Designing a minibinder against the iron-sulfur subunit of ubiquinol-cytochrome c reductase

The starting design is a 66-residue minibinder that lies across a loop-rich face of the iron-sulfur subunit of ubiquinol-cytochrome c reductase from Hyphomicrobiales. All structures here are computer models, and every effect on binding is a prediction drawn from them, with nothing measured.

Target: MLAAACPGLAQANTEPKPITAPQPGDSFVHLSGPKVGQPVVAEDLQIGAPKLAYPIDPASGEVRRARASQVVLTRLDPALMSDETREVAWNGIVAYSAICTHNGCPVTGMRNPHTLLCPCHESEFDIADKGKVVHGPAQRRLANLPLKTTGDAIMVAGPFSGIIGAQTK

Starting design: EDYDDDDDVFSANMAPEEYEAVIEFLEEFYEENPGAISLRRFRRARRRLRRRLRRLRRERRRRAAQ

The two are predicted to dock like this:
């Protein structure tokens, strides 16, 4: 018996486009550091020590691996947050786009425990007040990524709250 | 030697490897986004990040010597 193994069927290109924007229900994986690629849990996040992360679909394992989807996870005492910030926080944790609204540099440090600092031109963003600009050349708040306020784990609740990075549209 | 001019950064709990990754991201950003940051500003940002990395490495060594 001869099986007709026919090399010549071109693969059909039916690959769906990757979803790179954060989605409701996403969790996070560490973008950097000793736990890179591992799930971010609350114990990884300390006041004054922001962590870079990618959103991840926990069911499929699909990581939202795009520069525009990079997130900086921050922690602070909820009593210091504005009401608007608490509405998008989980267990003292607030998520922001890691992409500076001045020129798109990664936001990685803090001036103090409630102020993120961009290293390129020293824009500063108040994490207690939904990323409000408090110093430097940025002219729009750092985009917030809302978290579900309830539940036992960090979970994305919706899309970024505004335009990410230096884009005006 | 703690005369680092980067005293305004509040990140004592960060691992050195995180700063290594951040410097790499900054370098990629500079290469892929012409005109977004001047060479002088890029070098300054990178130098400041490298100083923070050096401080964290010294702290790790100090803790390891206990």
């Amino acid at each position: 018996m001869l099986a007709a193994a026919c090399p010549g069927l071109a693969q059909a290109n039916t690959e769906p486009k990757p979803i790179t924007a954060p989605q409701p229900g996403d969790s996070f994986v560490h973008l950097s550091g000793p736990k890179v690629g591992q799930p971010v849990v609350a114990e990884d996040l300390q006041i004054g020590a922001p962590k870079l992360a990618y959103p991840i679909d926990p069911a499929s394992g699909e990581v939202r691996r795009a520069r525009a989807s990079q997130v900086v996870l921050t922690r602070l005492d909820p009593a210091l947050m504005s009401d608007e910030t608490r509405e998008v926080a989980w267990n003292g944790i607030v998520a922001y786009s890691a992409i500076c609204t001045h020129n798109g540099c990664p936001v990685t440090g803090m001036r103090n425990p409630h102020t993120l600092l961009c290293p390129c031109h020293e824009s500063e963003f108040d994490i207690a007040d939904k990323g409000k600009v408090v110093h430097g050349p940025a002219q729009r708040r750092l985009a917030n990524l809302p978290l579900k306020t309830t539940g036992d784990a960090i979970m994305v609740a919706g899309p970024f709250s505004g335009i990410i990075g230096a884009q005006t549209k | 030697e703690d005369y680092d001019d980067d005293d305004d950064v509040f990140s004592a709990n960060m691992a050195p490897e995180e700063y290594e990754a951040v410097i790499e991201f900054l370098e990629e950003f500079y290469e892929e986004n012409p005109g977004a940051i001047s060479l002088r500003r890029f070098r300054r940002a990178r130098r400041r990040l490298r100083r923070r990395l050096r401080r964290l490495r010294r702290e790790r060594r100090r803790r390891a010597a206990q």

The binder's first loop sets F10 against target G48, N112 and P113, and M14 against A49. Along its second helix, E18 forms a salt bridge with target K51, F25 rests on P106, and F29 covers G104 and C105. Next, binder I37 and R41 meet target H121, while the third helix places A45 on P119 and pairs R44 and R48 with E122.

Each round alters the working design, the best so far, and is compared with it. Substitutions are always in the binder.

Round 1. A45S reduces predicted binding. The alanine methyl group lies against target P119, whereas with serine the model cannot place the binder reliably. A hydroxyl may be a poor partner for the nonpolar proline ring, so alanine stays.

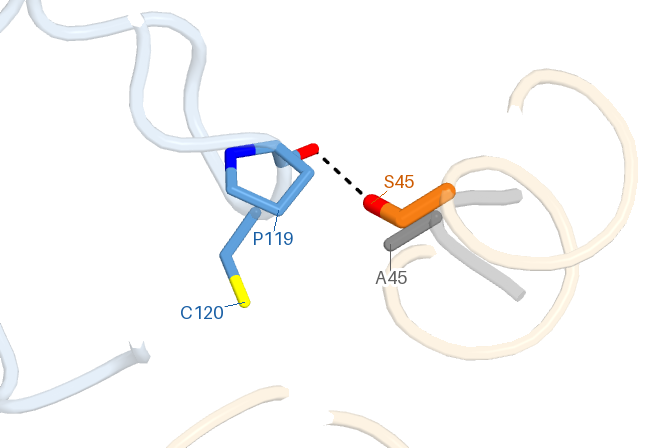
A45S beside target P119 and C120, with the old side chain in gray, the new one in orange and target residues in blue. Throughout, dashed lines are the polar contacts of just the one model drawn; the discussion ignores those that don't recur across predictions.

Round 2. F10Q+A36Y leaves predicted binding essentially unchanged. Glutamine only grazes target M110, giving up the phenylalanine's packing and backbone hydrogen bond. Y36 keeps a backbone bond to target N103, hydrogen-bonds to R67 and packs against R67, N103 and G104. Gain and loss may cancel, but the pair does not separate them, and neither is kept.

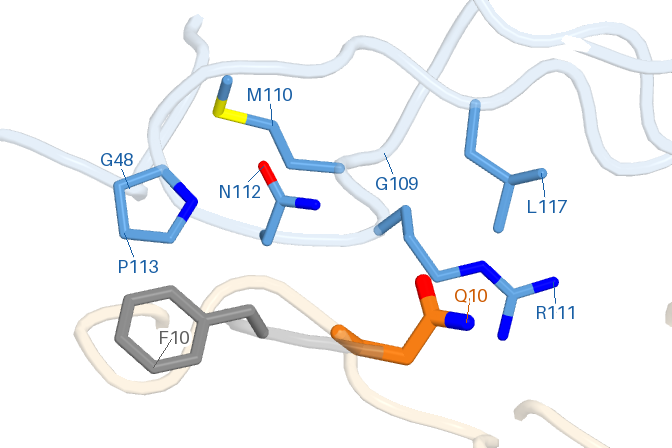
F10Q with target G48, the stretch from G109 to P113, and L117.

Round 3. With D7Y, computed binding goes up. The aspartate in the first helix has no lasting partner, while tyrosine lies against target R111, plausibly because an aromatic ring suits arginine's flat end. Binder E28 also gains a salt bridge to target R67. Y7 enters the working design.

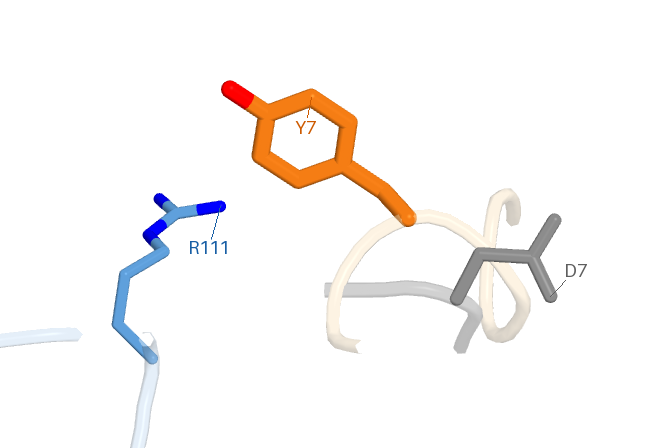
D7Y next to target R111.

Round 4. A21M underperforms in silico. On the second helix, alanine just brushes target L31, S32 and L52, and methionine packs against them. However, binder Y7 leaves R111 and E18 loses a hydrogen bond to S32. The added bulk may shift the binder at the expense of contacts elsewhere.

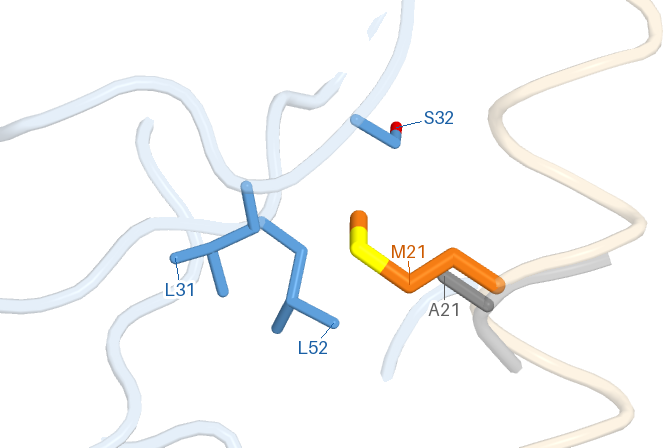
A21M facing target L31, S32 and L52.

Round 5. I37M is predicted to be damaging. Both side chains reach from their loop to target C120 and H121, and the only contact lost is the distant one between binder Y7 and target R111. The stiffer, branched isoleucine may fit better, though the local contacts do not explain the difference.

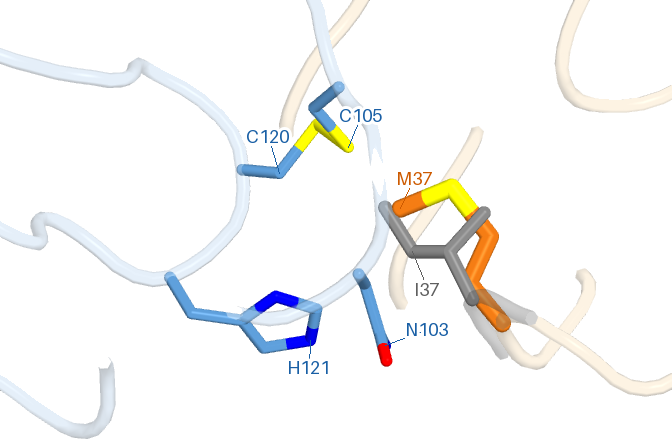
I37M among target N103, C105, C120 and H121.

Round 6. The modelled interface deteriorates with F10N. Phenylalanine presses on target N112 and P113, but asparagine makes only glancing contact with G48, M110 and P113. Binder E18 and E28 also lose their bonds to target S32 and R67. A small amide probably cannot replace the ring's broad surface.

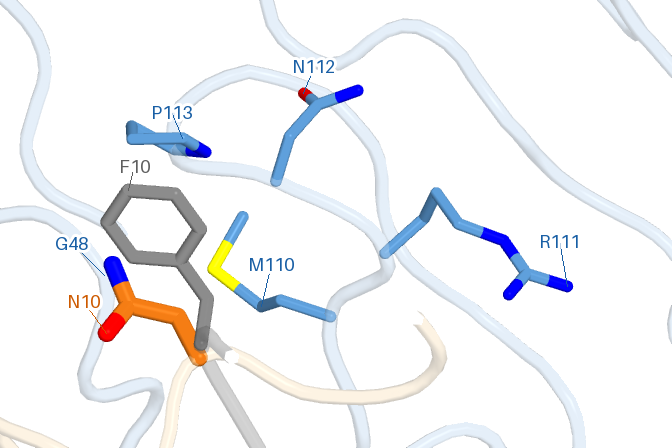
F10N with target G48 and M110 through P113.

Round 7. Computed binding goes down with A45V. Valine still touches target P119, and binder R41 gains a hydrogen bond to the C120 backbone, but M14 leaves P50 and E18 loses S32 and K51. Taken with serine, this suggests a site suited to something both small and nonpolar.

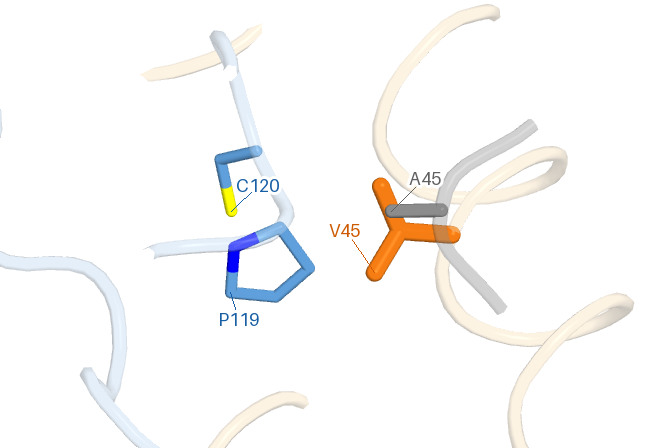
A45V beside target P119 and C120.

Round 8. M14L sharply reduces predicted binding. Methionine extends from the first loop onto target P50, while the leucine variant has no dependable bound arrangement. Both are hydrophobic, so the branched shape may be the difficulty, but there are no new contacts to check this against.

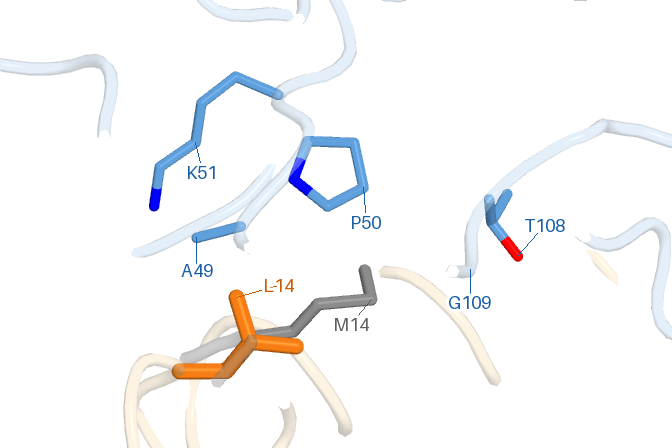
M14L near target A49, P50, K51, T108 and G109.

Round 9. F10Q, this time alone, underperforms in silico. The ring's contact with target N112 and P113 gives way to an uncertain placement of the binder. This agrees with the asparagine result and hints that A36Y compensated in round 2, although that design lacked Y7.

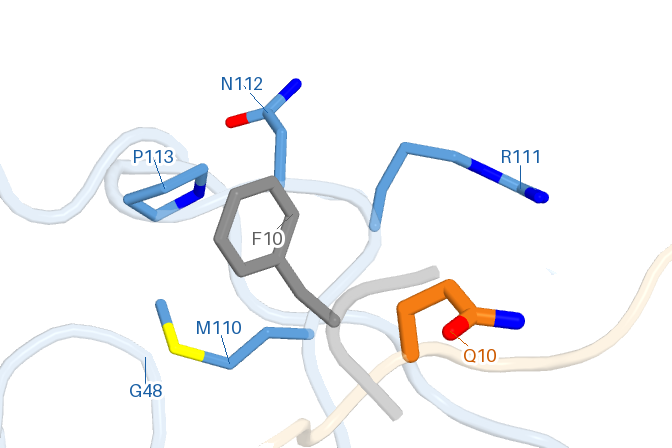
F10Q with target G48, M110, R111, N112 and P113.

Round 10. With R41K, computed binding goes down. Arginine on the third helix lies against target H121, and with lysine the model settles on no trustworthy complex. Since the charge is preserved, arginine's reach or its flat guanidinium group is probably what matters.

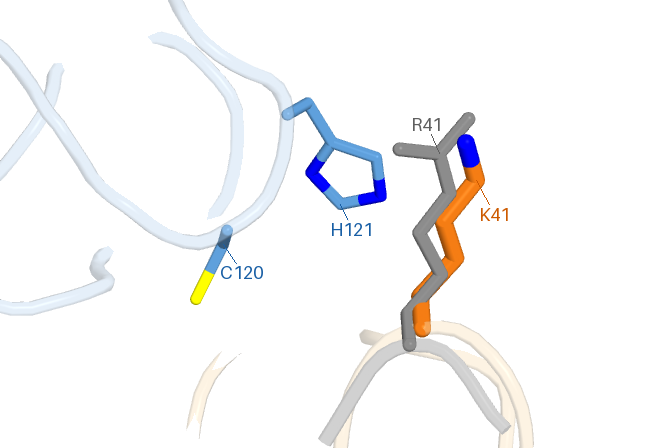
R41K beside target C120 and H121.

Round 11. F25L is predicted to be advantageous. Phenylalanine here contacts target R67, Q70, I99 and P106, whereas leucine keeps Q70 and P106 and picks up L31. The salt bridge from binder E28 to target R67 is lost. A more compact hydrophobic group may seat the second helix better, and L25 is carried forward.

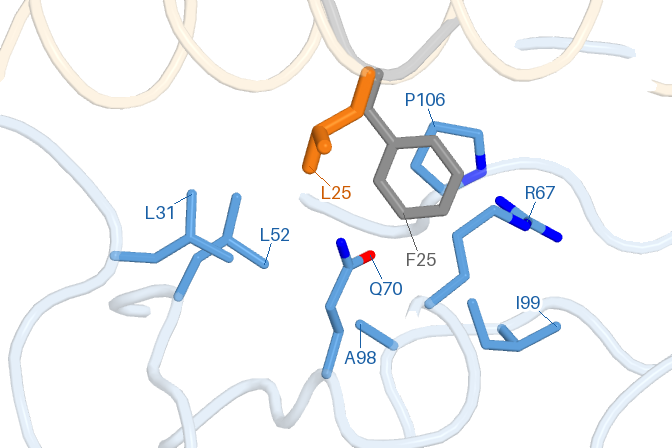
F25L amid target L31, L52, R67, Q70, A98, I99 and P106.

Round 12. The modelled interface deteriorates severely with E18K. Glutamate packs against target K51 and hydrogen-bonds to S32 and the L52 backbone, while the lysine variant cannot be positioned with confidence. Reversing the charge removes a hydrogen-bond acceptor and probably introduces repulsion from K51.

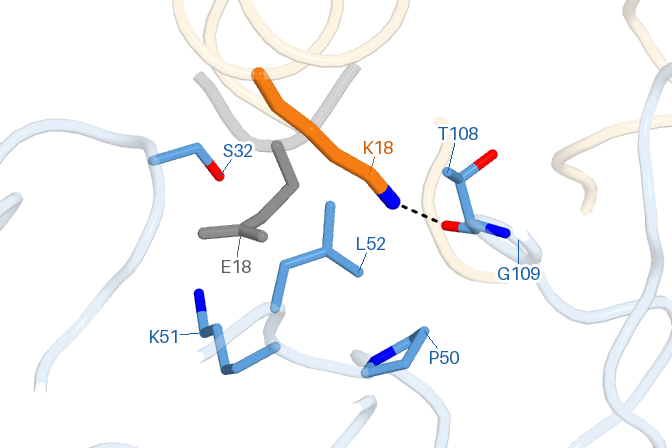
E18K with target S32, P50, K51, L52, T108 and G109.

Round 13. A21I is predicted to be damaging. Alanine's light touch on target L31, S32 and L52 disappears, isoleucine finds no stable partner, and the binder sits differently. Together with methionine, this suggests that the helix runs too close to the target here to favor a large side chain.

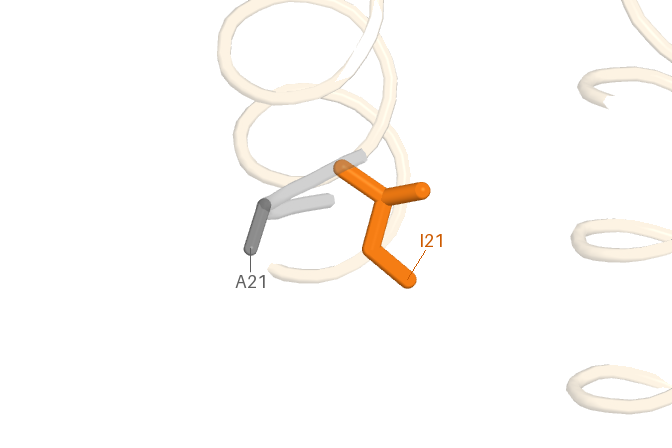
A21I, with the old binder overlaid on the new pose and no target residue near enough to draw.

Round 14. M14E is predicted to be tolerated, with about the same result. Methionine's packing on target A49, P50 and G109 becomes a faint contact with those loops, while binder F29 gains P106. Hydrophobicity thus seems dispensable here, and glutamate may succeed where leucine does not because it branches farther from the backbone. M14 is retained.

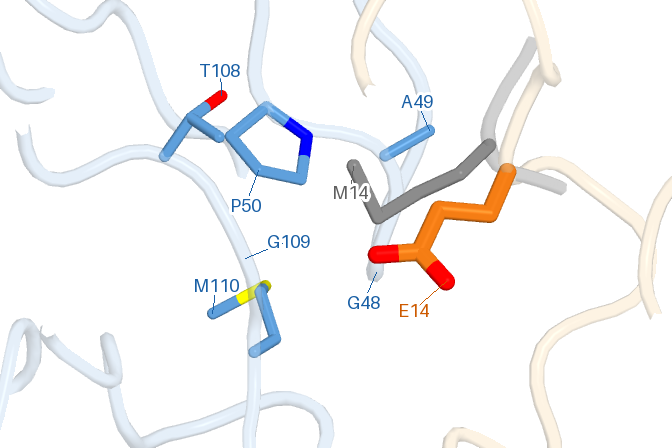
M14E near target G48 to P50 and T108 to M110.

Round 15. Y7D+F10Y outperforms the working design in silico. Y7, by now lying on target L117, reverts to an aspartate with no persistent contact. Y10 preserves the phenylalanine's packing on G48, M110, N112 and P113 and its backbone bond to M110. Binder N13 gains packing and a hydrogen bond with target Q46, and E17 a backbone bond to S32. The loop may settle better, but neither substitution can be credited alone, and both are kept.

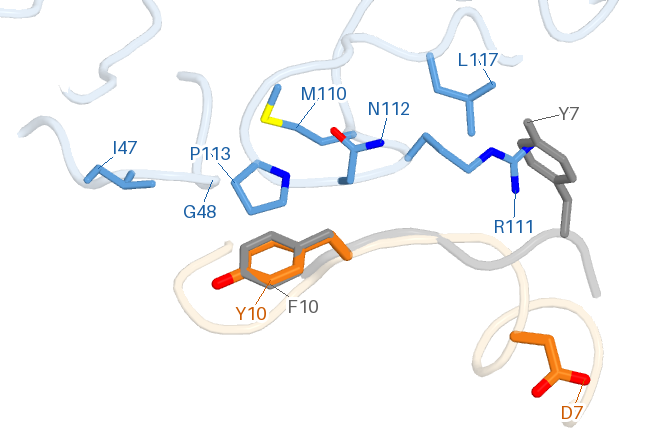
Y7D+F10Y with target I47, G48, M110 to P113, and L117.

Round 16. R48I lowers computed binding. Arginine forms a salt bridge with target E122, and isoleucine, shorter and uncharged, makes no regular contact. Hydrogen bonds from binder D8, N13 and E17 also vanish, suggesting that this charge pair helps steady the whole binder.

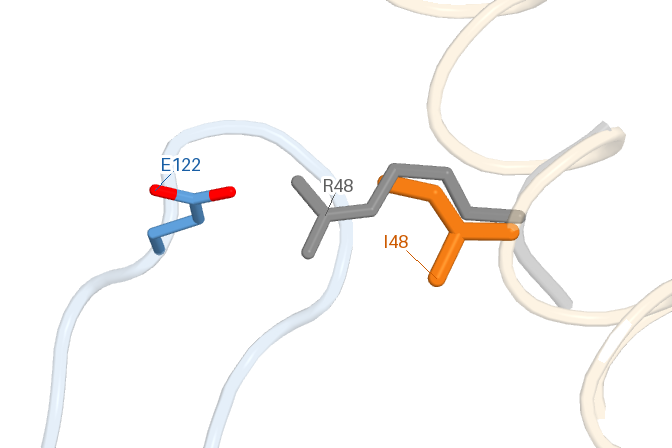
R48I opposite target E122.

Round 17. Predicted binding is greatly reduced by L25A. Leucine spans target L31, Q70 and P106, but alanine reaches only P106. Binder N13 gains A49, while V22 leaves P106 and D8 and E18 lose hydrogen bonds. Alanine probably leaves a gap, making leucine the best-fitting size among those tried.

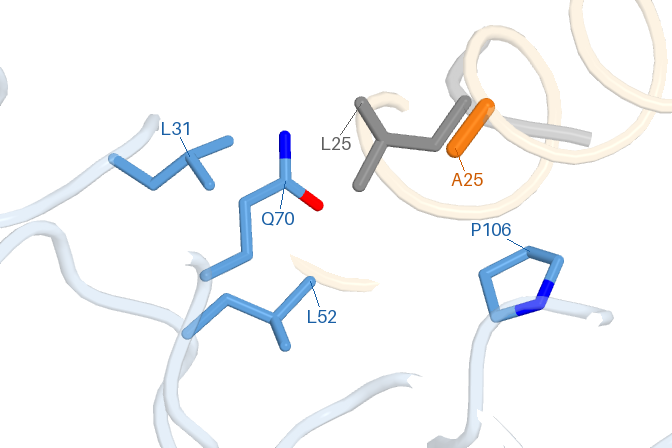
L25A among target L31, L52, Q70 and P106.

Round 18. E18L underperforms in silico. Leucine rests on target L52 but gives up glutamate's hydrogen bond to that backbone and its contact with K51. Binder E17 and V22 lose their holds on S32 and P106. The penalty is smaller than for lysine, consistent with losing a favorable acid without adding repulsion.

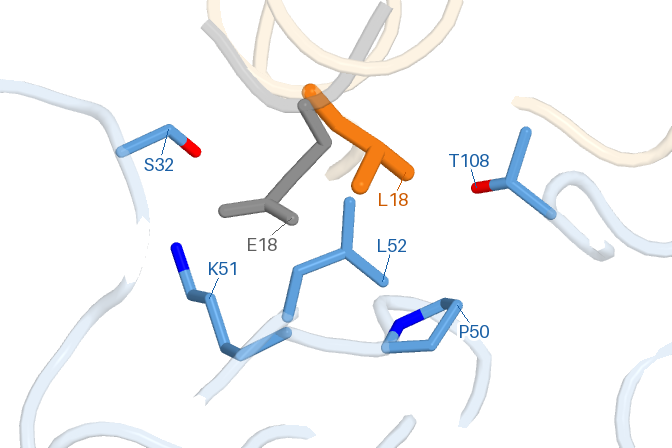
E18L with target S32, P50, K51, L52 and T108.

The best design overall comes from round 15. It differs from the start by F10Y+F25L, position 7 having returned to aspartate. Its predicted binding is greatly improved over the start, and its interface is modelled with confidence.

Final design: EDYDDDDDVYSANMAPEEYEAVIELLEEFYEENPGAISLRRFRRARRRLRRRLRRLRRERRRRAAQ

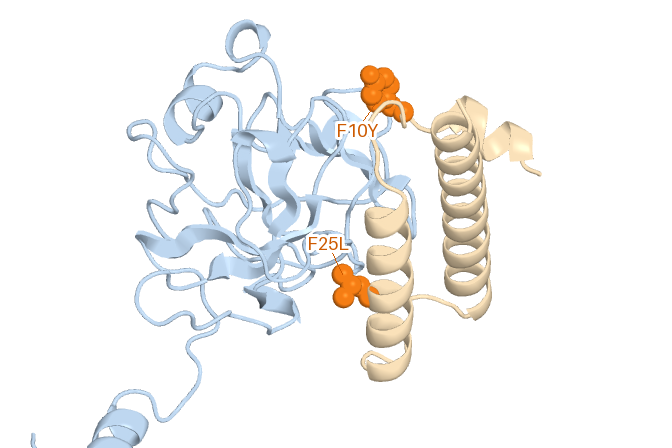
The final complex, with the target in pale blue, the binder in pale orange and side chains that differ from the start as orange spheres.

For this target, the predictions favor an aromatic ring at binder position 10, against target G48, M110, N112 and P113, and a medium-sized hydrophobic side chain, leucine, at 25, against L31, Q70 and P106. They favor glutamate at 18 beside target K51 and L52, isoleucine at 37 and arginine at 41 against H121, and arginine at 48 to pair with E122. Binder V22, L26, F29, R44 and L49 also contribute modelled contacts, but are untested.

Alanine is preferred at binder positions 21 and 45, where the helices appear to pass close to the target, while 14 accepts methionine or glutamate. The models argue against amides at 10, leucine at 14, bulk at 21, serine or valine at 45, methionine at 37, lysine at 41 and an uncharged replacement such as isoleucine at 48. They also disfavor removing the acid at 18, above all for a positive charge, and shrinking 25 to alanine.